The binder covers a strand-rich face of UPF0235 protein LVY65_04960 from Sphingomonas, together with neighboring loops and a short helical stretch. This surface mixes small hydrophobic side chains, charged residues and exposed backbone.

Target sequence: MKRPDAGCAIAIRVTTRSSKPGIGDWRKDADGREELEIRVSAAPTDGEANAAVIKLLAKKLGIPRSSIEIVSGESSRHKRIALAIDEAELRTRLS

Starting nanobody (VHH): QVQLVQSGGGLVQAGGSLRLSCAASVRFLSLFDIGWYRQAPGKQRELVADISGSGSTNYADSGKGRFTISRDNAKNTVYLQMNRLKPEDTAVYYCHASLNVPGGYDAWGQGTQVTVSS

Computed backbone of the complex, before any changes:
Amino acid sequence: MKRPDAGCAIAIRVTTRSSKPGIGDWRKDADGREELEIRVSAAPTDGEANAAVIKLLAKKLGIPRSSIEIVSGESSRHKRIALAIDEAELRTRLS
Amino acid sequence: QVQLVQSGGGLVQAGGSLRLSCAASVRFLSLFDIGWYRQAPGKQRELVADISGSGSTNYADSGKGRFTISRDNAKNTVYLQMNRLKPEDTAVYYCHASLNVPGGYDAWGQGTQVTVSS
């Protein structure tokens, strides 16, 4: 019997045009919902910022870009990301 | 945004069968809980069946024993097999996908009409 692939979904908040690109800390938004802060140097143009987010996550987590999908918020600083890595492992690799 | 595209509805005689399909636009359908809901005219939308990302199924009493939900993750598609249909099953059927993420996320299919004639 095949087991389901490991995976999780996270909420992120993106800052564009950053002079210090990288993955920041987990923060709560105004409604108390946890978001991972991600800074990119790219302009706020949807395609460029989104590609930069995926690249940073893939590099930091050591997983292919195809294992990362923006499932909502493509035009928003607040995005929801699905990833083919279990959440505990994701949090370990991001710390 | 997740898109859910439904097919397979139509008109069928009582006692007949239909299979509804819901094709999802995501690469990782296994992360989503998928449900089928229905809404008859003048009634509230009600759950028919759901299937978790891990494959656990749940059925409403109205279709239990007659309806089977299944998923094919390779095709990013969820199915509802409906057997021994009754006129009371006449409704618009909607697939629904939900994702366990802070703040939640869900998406609905466009709906498909199922009409069961006596």

Numbering is sequential along each chain, with no antibody scheme applied. All structures and outcomes here come from a model: they are plausible predictions that no experiment has checked.

Each variant is compared with the reference, the best design so far, initially the starting nanobody. Mutated residues are the binder's, and the residues they contact are the target's.

## Variant 1

Ser30 in CDR1 grazes Asp5, and Tyr105 in CDR3 lies against Ser72 and Arg80. What does Ser30Asn/Tyr105Asp do?

Prediction: The pair is strongly deleterious, and the model cannot place the binder reliably. Losing the aromatic ring may matter, but neither mutation is isolated.

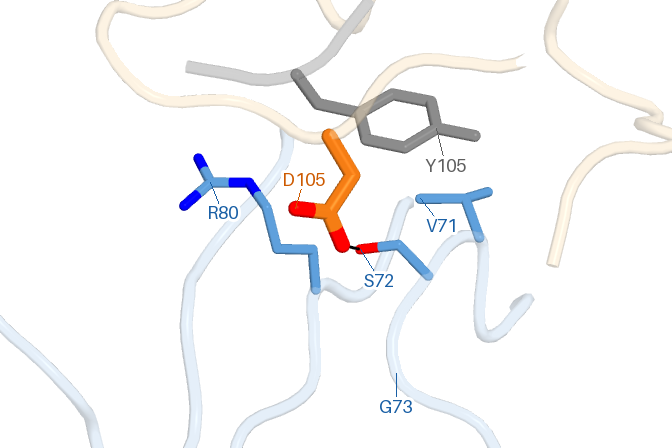
Tyr105Asp near target Ser72 and Arg80, with the old side chain gray, the new one orange and target residues blue. The close-ups each come from a single predicted structure, whose polar contacts are dashed; only those that persist from model to model count as bonds in the text.

## Variant 2

Phe28 in CDR1 contacts Ser67, Ile68, Glu69, Ala82 and Ala84. How does Phe28Leu fare?

Prediction: It is beneficial and becomes the reference. Leu28 rests on Ala82 and Leu83 and gains a backbone hydrogen bond to Glu69, although binder Leu31 leaves Cys8. The smaller side chain may let the loop settle better.

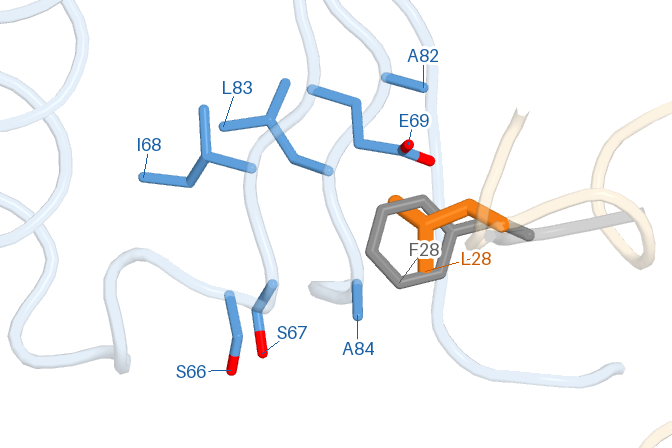
Phe28Leu among target Glu69, Ala82 and Leu83.

## Variant 3

Ile34 in CDR1 has no lasting target contact, and Asn100 in CDR3 only brushes Ala9. What follows from Ile34Thr/Asn100Lys?

Prediction: The effect is beneficial, and both mutations are carried forward. Thr34 stays off the target and Lys100 still only brushes Ala9, so contacts do not explain the gain.

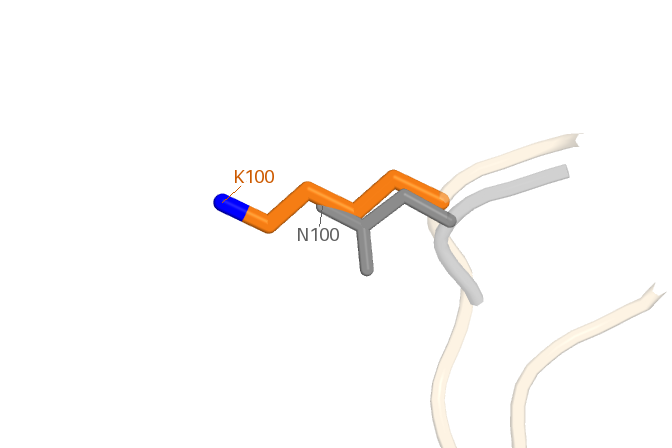
Asn100Lys, with no target residue near enough to draw.

## Variant 4

Arg27 in CDR1 hydrogen-bonds to the backbone of Ser66 and Ile68 and contacts Glu69. Val101 in CDR3 sits on Ala9, Ile10 and Arg80. What about Arg27Asn/Val101Phe?

Prediction: This combination is strongly deleterious. Asn27 keeps only a backbone bond to Glu69, Phe101 shifts to Gly7, Cys8 and Ala9, and binder Leu28 and Leu31 lose contacts. Shorter reach at 27, added bulk at 101, or both may displace the binder.

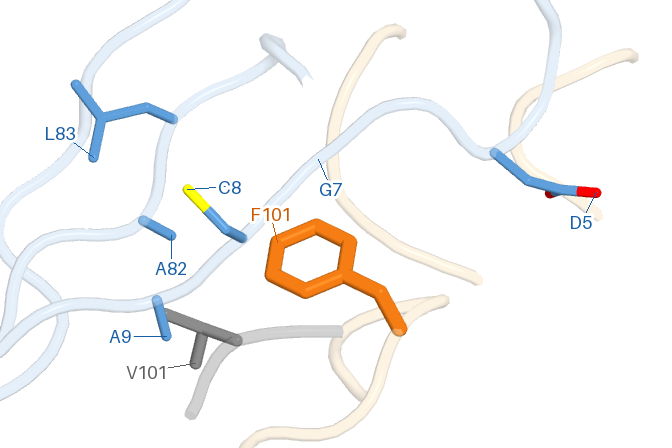
Val101Phe near target Gly7, Cys8 and Ala9, with the reference overlaid on the variant's pose.

## Variant 5

Gly104 in CDR3 hydrogen-bonds through its backbone to Arg80. What does Gly104Ala change?

Prediction: The mutation is deleterious, although the bond survives. Contacts offer no explanation; perhaps the loop needs a backbone shape that glycine adopts most easily.

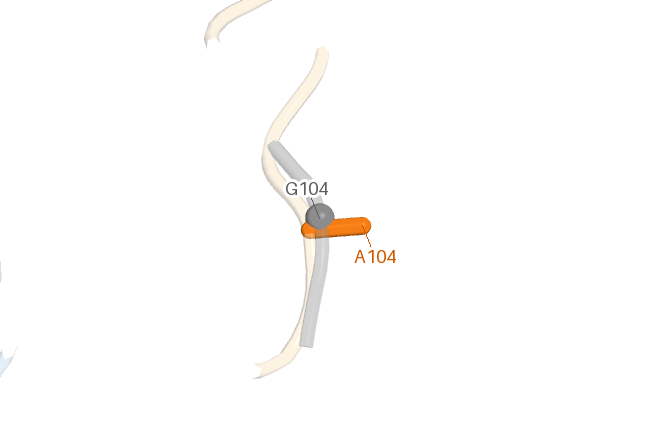
Gly104Ala, with no target residue close enough to show.

## Variant 6

Next to Gly104 and its bond to Arg80, Gly103 lightly touches Arg33 and Arg80. How does Gly103Leu/Gly104Met compare?

Prediction: Together they are strongly deleterious. Leu103 meets Ala11 and Arg80, but Met104 holds no stable contact. Binder Val101 loses Ala9, Ile10 and Arg80, while binder Val2 picks up Val71 and Pro102 picks up Ala9. The added side chains seem to reshape CDR3 and shift the pose.

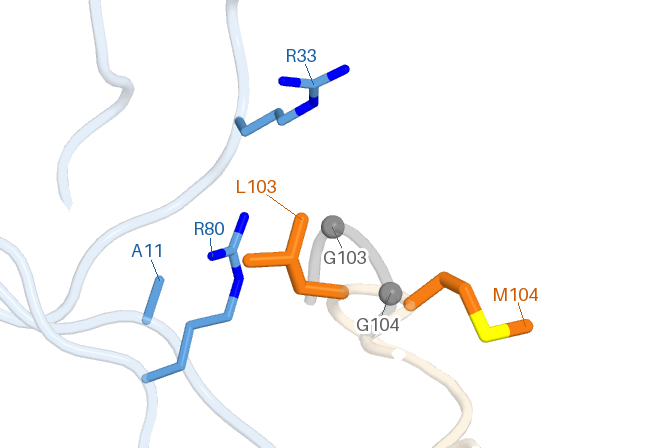
Gly103Leu/Gly104Met near target Ala11, Arg33 and Arg80, with the reference overlaid on the variant's pose.

## Variant 7

Arg27 reaches the backbone of Ser66 and Ile68 while lying along Glu69. What is the effect of Arg27Thr?

Prediction: The change is deleterious. Thr27 hydrogen-bonds to Glu69 through both side chain and backbone but loses Ser66 and Ile68. It is probably too short to reach their carbonyls.

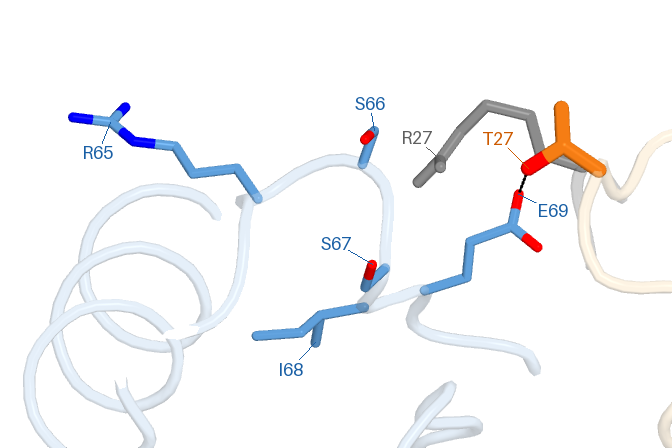
Arg27Thr beside target Ser66, Ile68 and Glu69.

## Variant 8

Arg27 engages Ser66, Ile68 and Glu69, and Leu99 in CDR3 rests on Ala9. What does Arg27Lys/Leu99Phe bring?

Prediction: The result is strongly deleterious, with no dependable pose. Lysine keeps the charge but lacks arginine's branched array of hydrogen-bond donors, and phenylalanine may crowd Ala9. Either could be responsible.

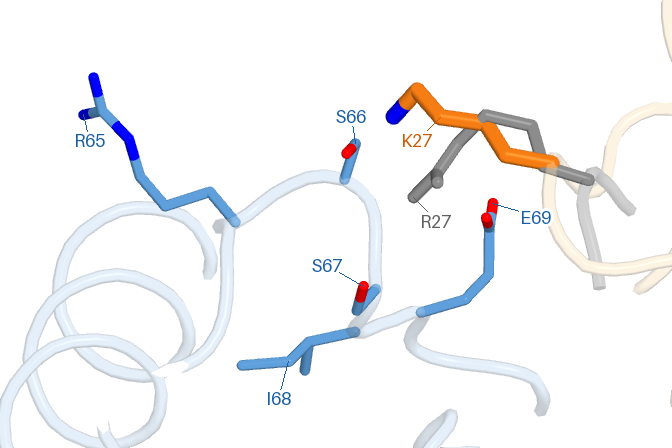
Arg27Lys beside target Ser66, Ile68 and Glu69.

## Variant 9

Gly103 just skims Arg33 and Arg80. What does Gly103Leu do alone?

Prediction: It is strongly deleterious even with binder Gly104 intact. Leu103 contacts Ala11 and Arg33, while binder Val101 loses Ile10. Glycine's flexibility or small size may help seat the neighboring valine.

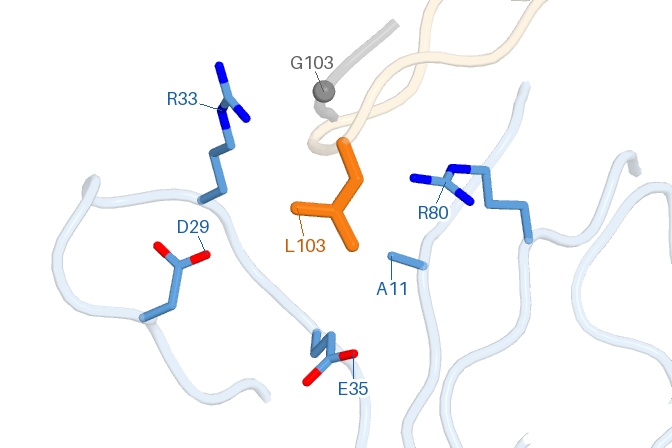
Gly103Leu near target Ala11, Arg33 and Arg80.

## Variant 10

Pro102 in CDR3 makes a backbone hydrogen bond to Arg80. How does Pro102Glu fare?

Prediction: This substitution is deleterious. Glu102 keeps that bond, lies against Arg33 and Glu34, and hydrogen-bonds to the Glu34 backbone. These additions may not repay the loss of proline's rigidity.

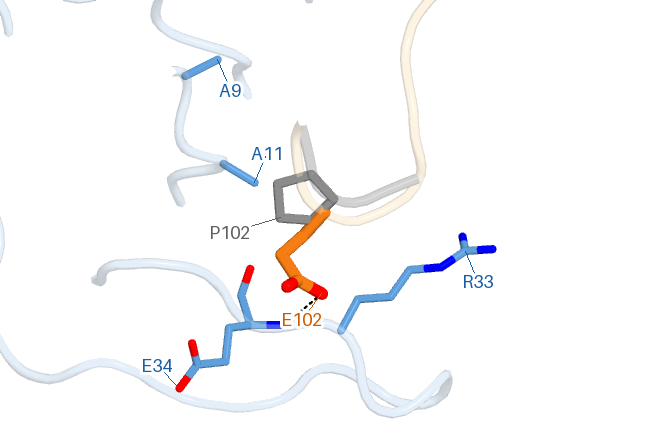
Pro102Glu near target Arg33 and Glu34.

## Variant 11

Lys100 grazes Ala9, and the Pro102 backbone bonds to Arg80. What comes of Lys100Asn/Pro102Phe?

Prediction: The outcome is strongly deleterious. Asn100 has no persistent contact, while Phe102 keeps the bond and reaches Ala11, Arg33 and Glu35. Losing proline may again be costly, but the reversion at 100 could contribute.

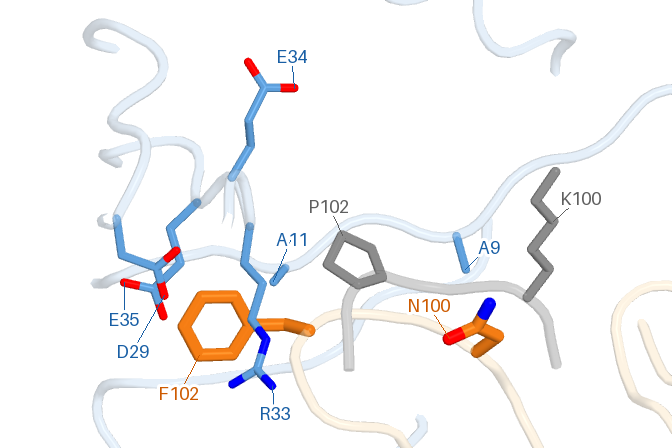
Lys100Asn/Pro102Phe near target Ala9, Ala11, Arg33 and Glu35.

## Variant 12

Leu28 nestles among Ile68, Glu69, Ala82 and Leu83, and Lys100 brushes Ala9. What about Leu28Arg/Lys100Asn?

Prediction: The two are strongly deleterious, leaving the binder's placement uncertain. A charge probably suits the largely hydrophobic site at 28 poorly, though its effect is not separated from the reversion.

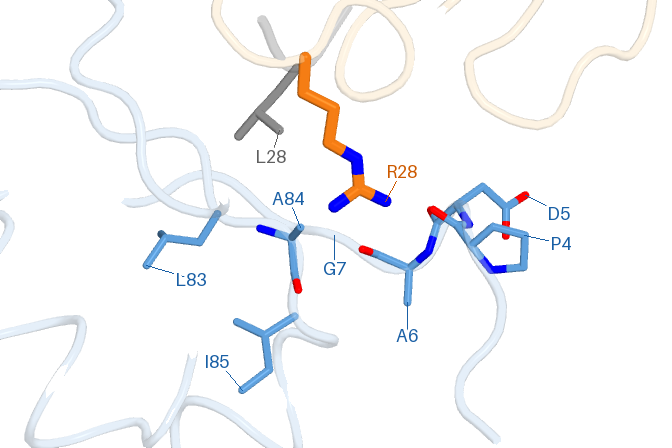
Leu28Arg near target Leu83 and Ala84, with the variant overlaid on the reference pose.

## Variant 13

Ser30 has no stable target contact in the reference, and Gly53 in CDR2 skims Asp5. What does Ser30Phe/Gly53Ser do?

Prediction: The pair is beneficial and forms the new reference. Phe30 lies against Asp5 and Ala84, while Ser53 makes no lasting contact. The ring plausibly extends the covered surface, but an indirect effect of Ser53 remains possible.

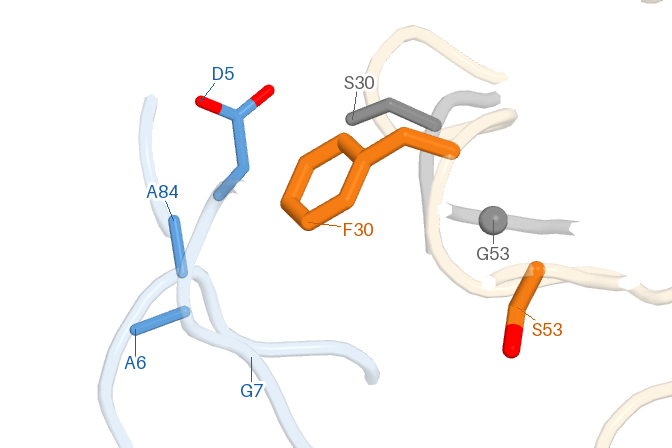
Ser30Phe/Gly53Ser near target Asp5 and Ala84.

## Variant 14

Phe30 now covers Asp5 and Ala84. How does Phe30Leu compare?

Prediction: Leucine here is deleterious. It loses both contacts and only grazes Pro4, although binder Phe32 gains Val71. Spanning this site seems to take a larger, flatter side chain.

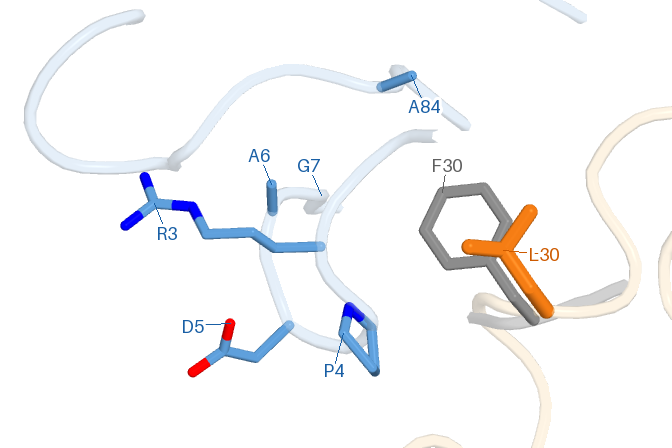
Phe30Leu near target Pro4, Asp5 and Ala84.

## Variant 15

Leu28 rests on Ala82 and Leu83, with its backbone bonded to Glu69. What does Leu28Phe do in this reference?

Prediction: The reversion is deleterious. Phe28 regains its original contacts, and binder Phe30 and Leu31 gain Gly7 and Cys8, respectively. However, the backbone bond disappears, and binder Arg27 loses its Ser66 packing and a salt bridge to Glu69. Wider contact apparently costs the loop its polar anchoring.

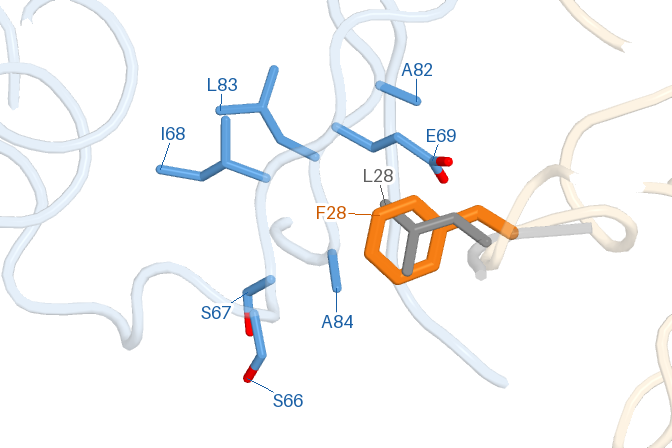
Leu28Phe among target Ser67, Glu69, Ala82 and Ala84.

## Variant 16

Leu31 in CDR1 sits on Gly7 and Ala82. What follows from Leu31Arg?

Prediction: The mutation is strongly deleterious, and the model finds no convincing arrangement. These small, nonpolar target residues likely offer nothing to offset burying a charge.

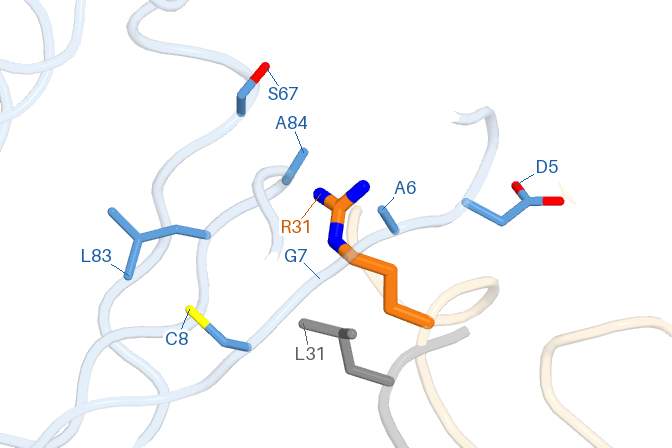
Leu31Arg near target Gly7, Cys8 and Leu83.

## Variant 17

Phe30 lies on Asp5 and Ala84, and Gly103 skims Arg33 and Arg80. What is the effect of Phe30Asn/Gly103Asp?

Prediction: This pair is strongly deleterious. Asp103 contacts Arg33 and forms a salt bridge with Arg80, but Asn30 only brushes Asp5. Binder Arg27 loses its salt bridge, Val101 loses Ile10, and Leu28 trades Leu83 for Ile68. Both mutations may contribute, since other single replacements at these positions are also predicted to be deleterious.

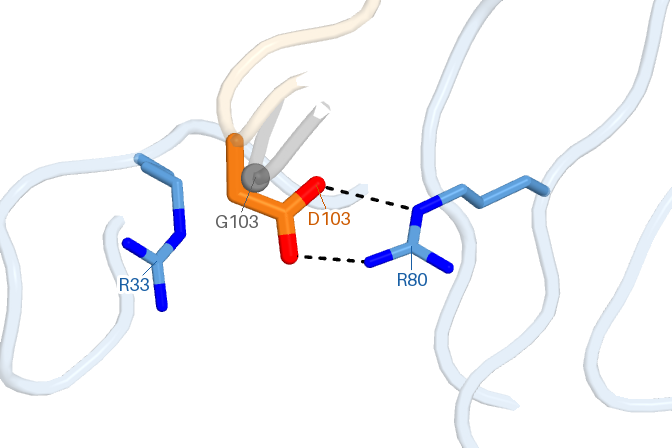
Gly103Asp beside target Arg33 and Arg80.

## The resulting design

Variant 13 is the best overall, carrying Phe28Leu/Ser30Phe/Ile34Thr/Gly53Ser/Asn100Lys. It is predicted to be a large improvement on the start, and its interface is modelled with confidence.

Final sequence: QVQLVQSGGGLVQAGGSLRLSCAASVRLLFLFDTGWYRQAPGKQRELVADISSSGSTNYADSGKGRFTISRDNAKNTVYLQMNRLKPEDTAVYYCHASLKVPGGYDAWGQGTQVTVSS

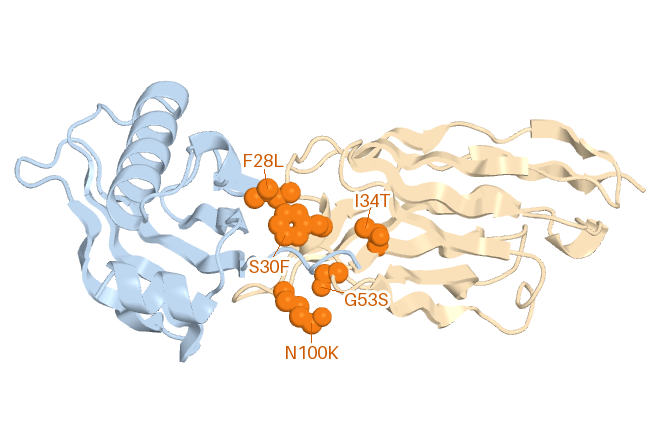
The final complex, with the target pale blue, the binder pale orange and side chains that differ from the start as orange spheres.

## What this target wants

In CDR1, the predictions favor arginine at 27, reaching the backbone of target Ser66 and Ile68 and pairing with Glu69. They favor leucine at 28 and 31 around target Ala82, and an aromatic ring at 30 over target Asp5 and Ala84.

In CDR3, they favor keeping Pro102, Gly103 and Gly104, whose loop presents backbone to target Arg80. Aliphatic Leu99 and Val101 cover target Ala9, and Tyr105 rests on target Ser72, though these were only changed alongside other mutations. Binder Thr34 and Lys100 are favored as a pair, for reasons the contacts leave open.

The predictions argue against shortening the side chain at 27, placing charge in the hydrophobic CDR1 patch, or replacing the CDR3 proline and glycines. Extra contacts, even a salt bridge, are no sure gain when existing ones loosen.